# Fitting a minibinder to an AsnC/Lrp ligand binding domain

The surface this binder covers is a face of beta sheet, flanked by loops and a short N-terminal helix. It belongs to an AsnC/Lrp ligand binding domain-containing transcription regulator from unclassified Theionarchaea, and the sequence may be just one domain of that protein.

Target: MGFVAKCFENVHEILGIKIEPGAEEPIKKELKKFPEVAAVYVSLGEYDIIALLTIEDSRELADFVSEKVRTLKGVKDTTTTLIRK

Starting binder, 92 residues: SREVRRALESMRRRLDAFFESLPENVDYEIPFVDENGEPYTITPENGGSAEAVKKTFRMLFELAEAFKREGSEEAALELVNVLSQSIDELAQ

Co-folded model of the target and the binder:
Amino acid sequence: MGFVAKCFENVHEILGIKIEPGAEEPIKKELKKFPEVAAVYVSLGEYDIIALLTIEDSRELADFVSEKVRTLKGVKDTTTTLIRK
Amino acid sequence: SREVRRALESMRRRLDAFFESLPENVDYEIPFVDENGEPYTITPENGGSAEAVKKTFRMLFELAEAFKREGSEEAALELVNVLSQSIDELAQ
């Protein structure tokens, strides 16, 4: 399944992030610094933060998540949903 | 707006019912990031687990709720419509 919406133009991934309690604003601030991150939302459900990513290449995506996101203080886990087409 | 709130409330109920009846072998592209941070896609050959499908739909629904909270109500409705279409496709 894929979807196209105006808000997702040039967005290739949706990243769900679980974090330690209270780390929402510091992590949101750090994520917004990355050019690969088009938008960041605080979420109130299964995930604490949802980020929209613009990375087209799967190797670059894996490196970004493992080296730049999962290494942020307070990040517990990540889940990636790919937007195809 | 009241339209967007009602759409989200309706979708929440549909998702709850859908999750209770979710087929075990879903022919559905479900992207994952494994324990090493490597992305991959679940296909029929890899087996689509109910847990993987629920995680994906829950994330998309949570994003729609975030869109509404941020004032992006058109984006919230578009995403709810995508979710509704996906549920219909999987139910067939």
């Amino acid at each position: 399944m894929g979807f196209v919406a105006k808000c997702f133009e040039n967005v290739h991934e949706i990243l769900g992030i679980k974090i330690e309690p209270g780390a929402e604003e510091p992590i949101k601030k750090e994520l917004k610094k990355f050019p690969e991150v088009a938008a960041v939302y605080v979420s109130l459900g299964e995930y604490d933060i949802i980020a929209l990513l613009t990375i087209e290449d799967s190797r670059e995506l894996a490196d970004f998540v493992s080296e730049k996101v999962r290494t942020l203080k307070g990040v517990k886990d990540t889940t990636t949903t790919l937007i195809r087409k | 707006s009241r339209e967007v709130r009602r759409a989200l409330e309706s979708m929440r109920r549909r998702l709850d019912a859908f999750f209770e009846s979710l087929p075990e072998n879903v022919d559905y592209e479900i992207p994952f990031v494994d324990e090493n941070g490597e992305p991959y896609t679940i296909t029929p050959e890899n087996g689509g687990s109910a847990e993987a499908v629920k995680k994906t739909f829950r994330m998309l629904f949570e994003l729609a709720e975030a869109f509404k909270r941020e004032g992006s109500e058109e984006a919230a409705l578009e995403l709810v419509n995508v979710l509704s279409q996906s549920i219909d496709e999987l139910a067939q």

All structures and outcomes here are computed, and none comes from an assay. Each mutant is built on and compared with the current lead, the best design so far. Substitutions are always in the binder.

## Strand 2 and the binder's helices

The first mutant has G to V at position 37 and E to V at position 38. Predicted binding stays about level. Neither strand 2 position touches the target steadily, before or after, although the pose shifts and binder E74 reaches target F3. The starting design remains the lead.

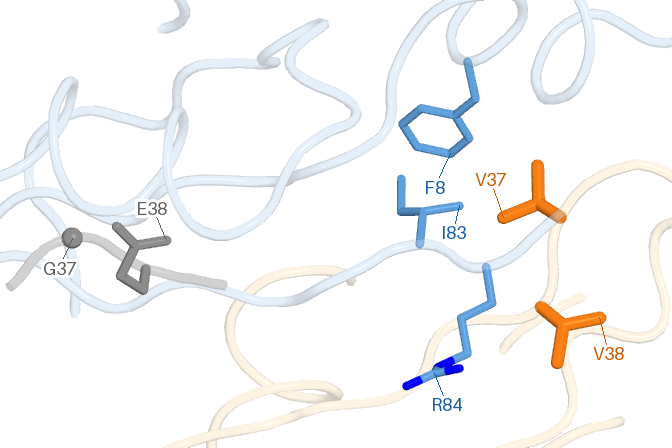
G to V at position 37 and E to V at position 38 near target F8, I83 and R84, with old side chains gray, new ones orange and target residues blue. Here and below, any dashes link polar atoms that lie close in one sampled model; the text counts only contacts that most of the models share.

With E to D at position 29 and A to D at position 66, the modelled hold loosens sharply. Loop position 29 had no steady contact, whereas A66 in helix 2 rested against target Y41. A carboxylate crowded against that ring is a plausible cause, but the mutant cannot be placed reliably enough to tell. It is dropped.

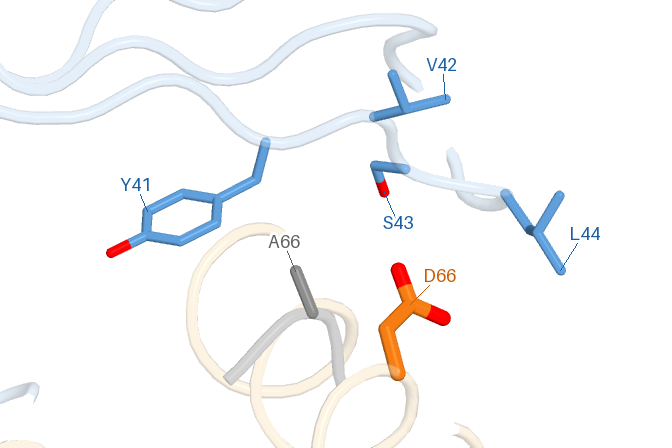
A to D at position 66, with target Y41, V42, S43 and L44.

Introducing V to E at position 82 and S to Y at position 86 weakens predicted binding. Neither helix 3 position had a steady contact. Binder E82 now meets target F3, a poor partner for a charge, while Y86 finds none. The pose shifts, and binder F67 leaves target C7. The lead is unchanged.

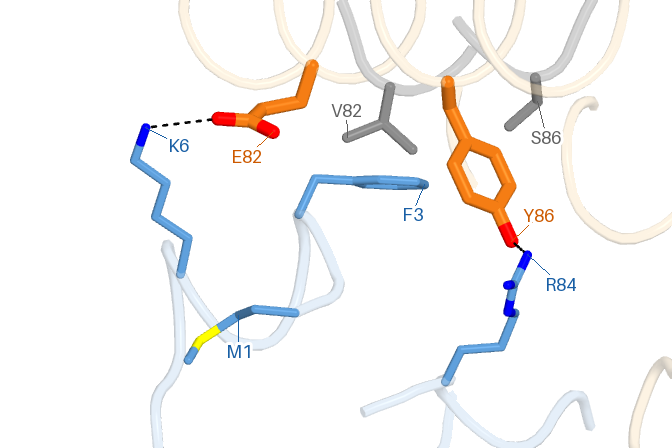
V to E at position 82 and S to Y at position 86, with target M1, F3, K6 and R84.

## The target's C-terminal strand and sheet face

Next come P to V at position 39 and T to I at position 43. Predicted binding goes up. Both strand 2 positions previously lacked steady contacts. Binder I43 now forms a backbone hydrogen bond with target L82 and packs against L82 and R84, while V39 grazes target R84 and K85. Valine and isoleucine favor extended backbones, so together they may help the two strands pair. This mutant becomes the lead.

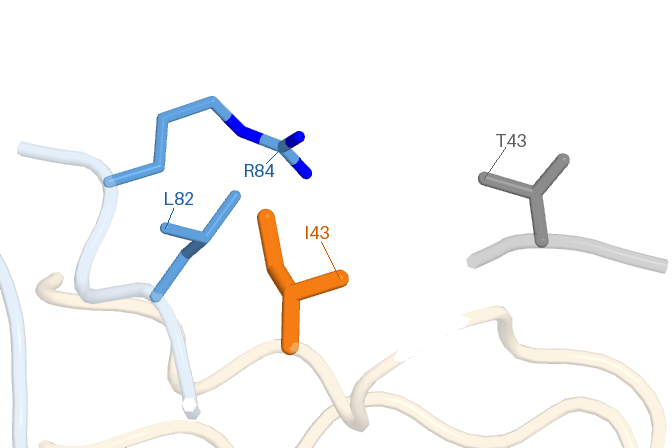
T to I at position 43, with target L82 and R84.

Given Y to M at position 40 and M to L at position 59, the modelled hold tightens. In strand 2, M40 keeps the tyrosine's contacts with target A5 and K85 and adds F8 and I83. In helix 2, L59 still covers target I14, G16 and Y47 but trades T79 for I50. Either may fit this hydrophobic surface more snugly. Both are carried forward.

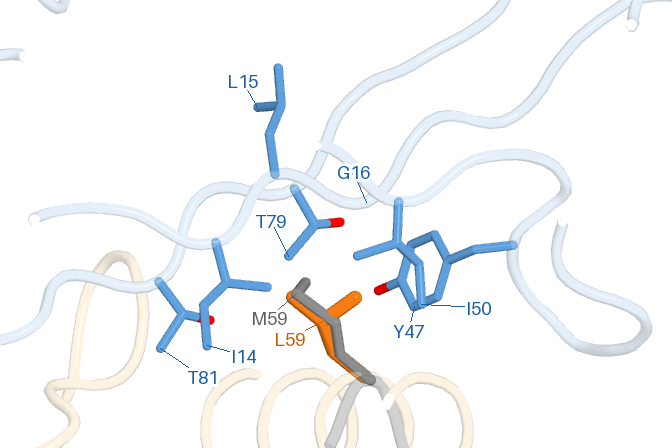
M to L at position 59, with target I14, G16, Y47, I50 and T79.

Combining N to G at position 25 with V to P at position 39 greatly weakens predicted binding. Loop position 25 makes no steady contact either way, and P39 loses the valine's light touch on target R84 and K85. Proline lacks a backbone NH and may disturb strand 2, though the glycine could also loosen the fold. Neither is kept.

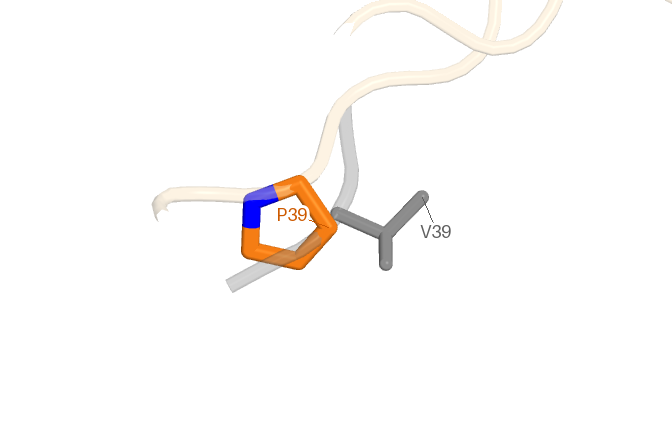
V to P at position 39, with no target residue close enough to draw.

## Around the target's N-terminal helix

Another mutant has A to D at position 75 and L to M at position 83. Predicted binding falls steeply. In helix 3, A75 lay against target F3, but D75 only brushes target K6 and C7. Binder position 83 has no steady contact in either form, and binder F32 loses target V4. The lead stands.

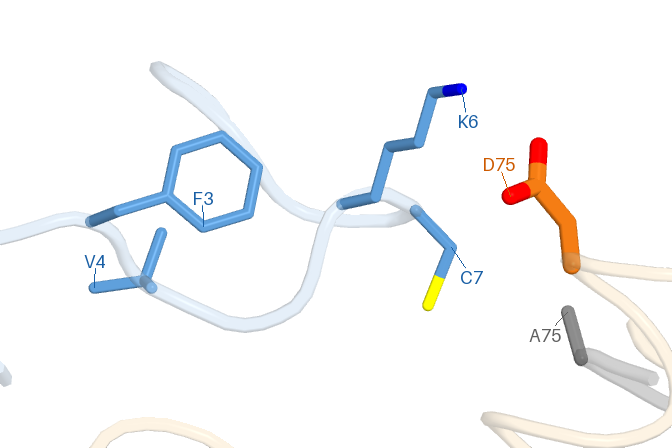
A to D at position 75, with target F3, V4, K6 and C7.

With I to L at position 30 and A to D at position 75, the modelled hold loosens. Position 30, in strand 1, stays clear of the target, while D75 swaps target F3 for C7. Both aspartate mutants lose ground, suggesting that this largely nonpolar spot dislikes the charge, although neither isolates it. This pair is also dropped.

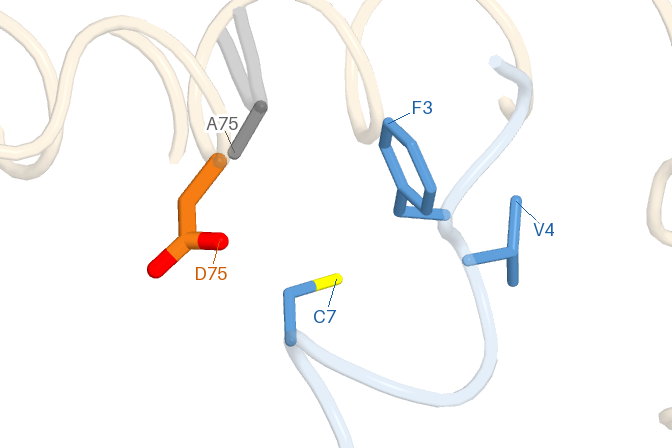
A to D at position 75, with target F3, V4 and C7.

Introducing S to N at position 49 and E to Y at position 78 strengthens predicted binding. Loop position 49 has no steady contact before or after. In helix 3, Y78 gives up the glutamate's hydrogen bonds to the backbone of target F3 and V4 but still packs on V4. Meanwhile, binder F32 gains target F8, D34 gains V4, and E35 bonds to the F3 backbone. This rearrangement may outweigh the lost bonds. The mutant becomes the lead.

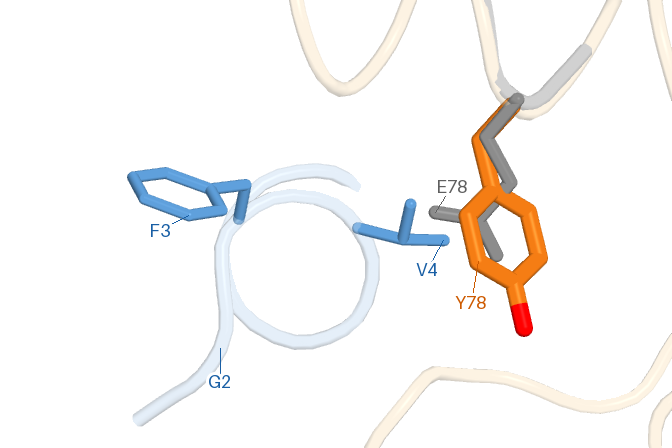
E to Y at position 78, with target G2, F3 and V4.

Next are P to K at position 23, in a loop, and I to L at position 30. Predicted binding goes down. Neither position contacts the target steadily in either form, and the only loss is binder D34 against target V4. The contacts explain little here, and the lead is retained.

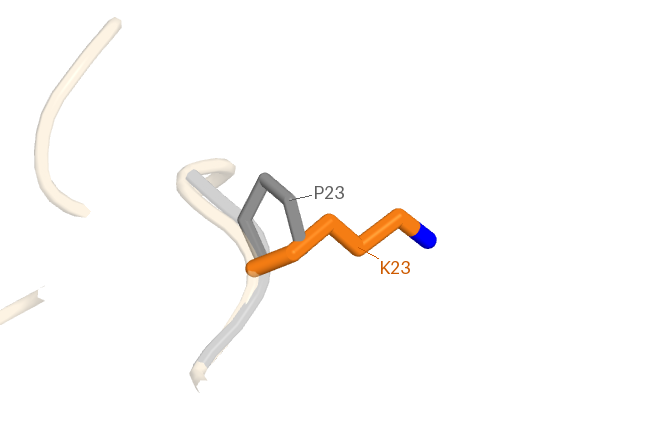
P to K at position 23, with no target residue close enough to draw.

## The paired strands and neighboring loops

Given I to R at position 42 and L to V at position 79, the modelled hold slackens greatly. In strand 2, I42 packed against target T81, whereas R42 merely skims target L82. Helix 3 position 79 grazes target F8 either way. The pose shifts, costing the salt bridge from binder E29 to target R84. A long, charged side chain may fit poorly where isoleucine sat. The mutant is discarded.

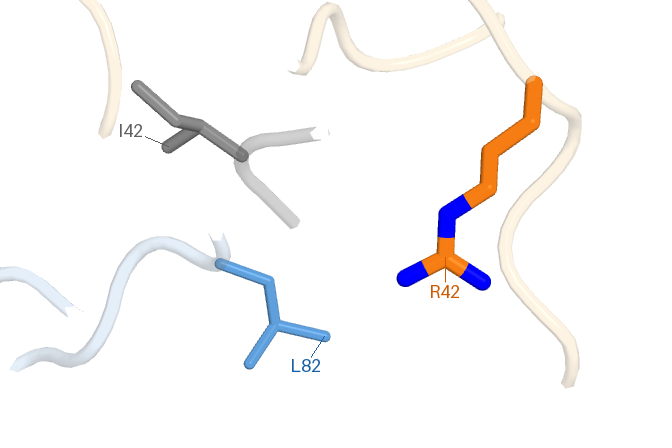
I to R at position 42, with target L82.

Combining I to K at position 43 with E to K at position 62 weakens predicted binding. Binder K43 keeps the backbone bond to target L82 but puts a positive charge beside target R84. In helix 2, E62 hydrogen bonded to target S43 and the backbone of E46 and Y47, while K62 bonds only to the L44 backbone. Both repulsion and lost bonds could contribute. Neither lysine is kept.

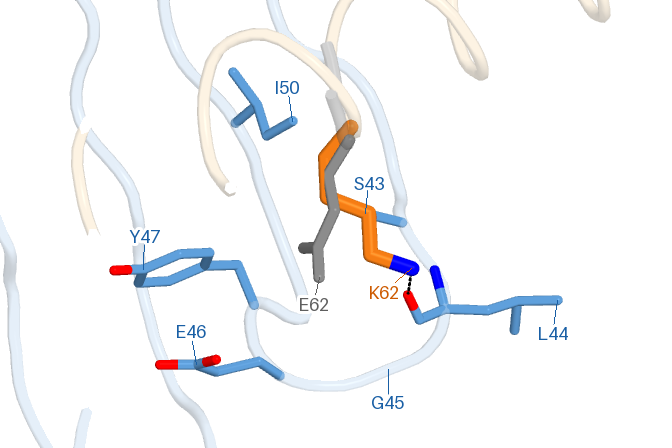
E to K at position 62, with target S43, L44, G45, E46 and Y47.

The following mutant has E to L at position 35 and L to V at position 63. Predicted binding drops sharply. From its loop, E35 hydrogen bonded to the backbone of target F3, V4 and A5, but L35 makes no steady contact. In helix 2, the shorter V63 keeps target I14 and I50 but no longer reaches F8, Y41 or L52. Either loss could be costly, and the lead stays.

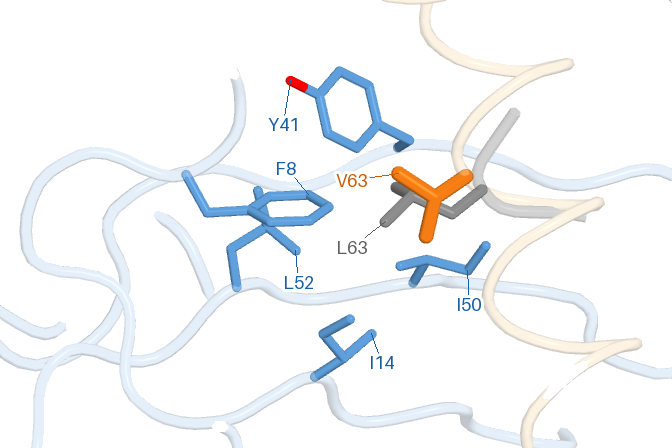
L to V at position 63, with target F8, I14, Y41, I50 and L52.

With E to L at position 35 and K to R at position 54, the modelled hold loosens greatly. Helix 2 position 54 has no steady contact in either form, so suspicion falls on L35, which again loses the glutamate's contacts. A carboxylate can cap the free NH groups at the start of the target's helix, and leucine cannot. This mutant is set aside.

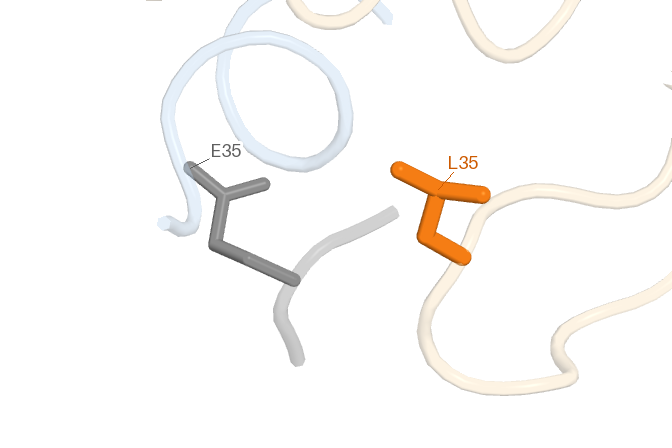
E to L at position 35, with no target residue close enough to draw.

Introducing I to L at position 43 and K to Y at position 55 greatly weakens predicted binding. Binder L43 keeps the backbone bond to target L82 and the packing on R84. In helix 2, K55 lay against target T79, whereas Y55 only grazes T79 and Y47. Binder E45 also loses its bond to the target T80 backbone. These modest changes do not fully explain so large a drop. The lead is unchanged.

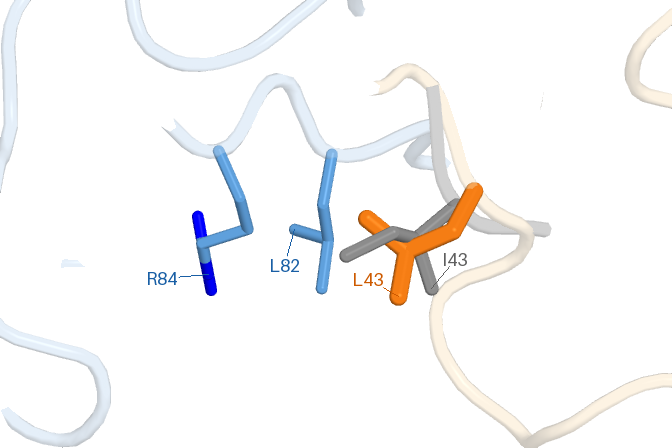
I to L at position 43, with target L82 and R84.

## Helix 2 across the sheet

Now take E to N at position 62 and E to R at position 74. Predicted binding goes down. Helix 3 position 74 packs on target F3 either way. Binder N62 keeps a bond to the target E46 backbone but loses those to S43 and Y47, suggesting that a shorter, neutral side chain serves this loop less well. The pair is dropped.

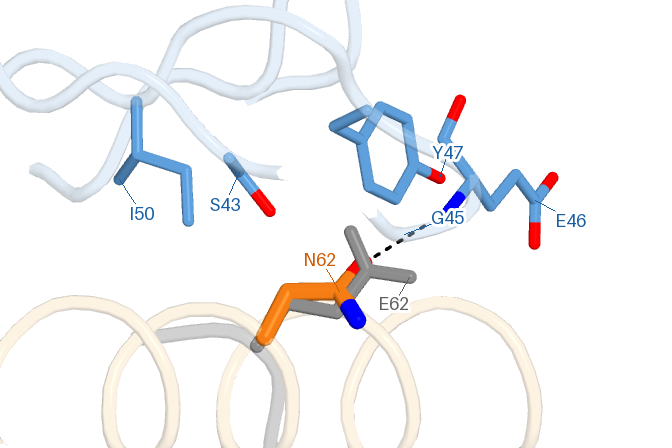
E to N at position 62, with target S43, G45, E46 and Y47.

Given L to F at position 63 and F to N at position 67, the modelled hold stays about the same. Binder F63 covers the same target residues as leucine did. N67 gives up the ring's packing on target C7, F8 and Y41, and only brushes V4 and Y41. The larger residue may offset the smaller, or both may simply be tolerated. The lead is retained.

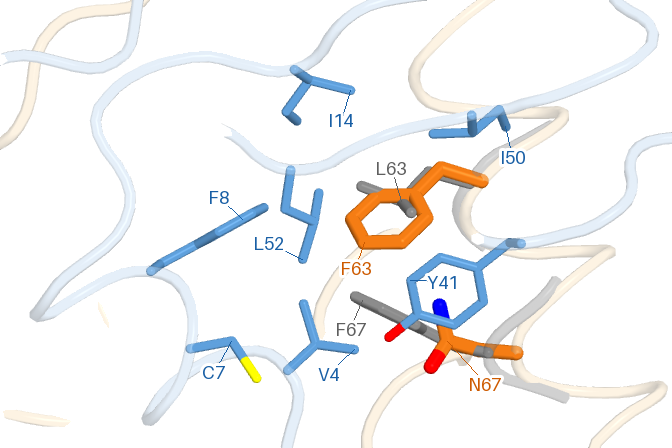
L to F at position 63 and F to N at position 67, with target C7, F8, I14, Y41, I50 and L52.

## What this target wants

The best design carries P to V at position 39, Y to M at position 40, T to I at position 43, S to N at position 49, M to L at position 59 and E to Y at position 78. It is predicted to bind far better than the start, with a confidently modelled interface.

Final binder: SREVRRALESMRRRLDAFFESLPENVDYEIPFVDENGEVMTIIPENGGNAEAVKKTFRLLFELAEAFKREGSEEAALYLVNVLSQSIDELAQ

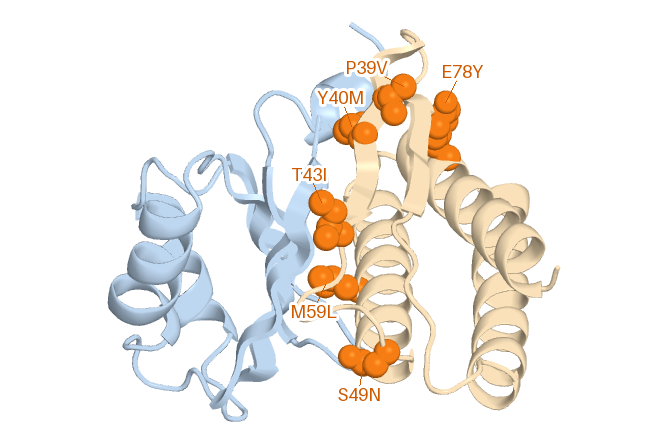
The final complex, with the target pale blue, the binder pale orange and side chains that differ from the start as orange spheres.

Because substitutions came in pairs, individual preferences are inferred. The predictions favor a binder strand that pairs with target L82 and R84 through positions 43 and 41, with valine at 39 and isoleucine at 42 and 43. They favor hydrophobic cover for target F8, I14, Y41 and I50 from binder M40, L59 and a leucine or possibly phenylalanine at 63. Binder F32 and Y78 supply aromatic packing on target V4.

The favored polar anchors are binder E35, at the start of the target's N-terminal helix, and E62, at the target loop from S43 to Y47. The predictions argue against replacing those glutamates, shrinking binder position 63, or placing proline at 39, positive charge at 42 or 43, or aspartate at 66 or 75.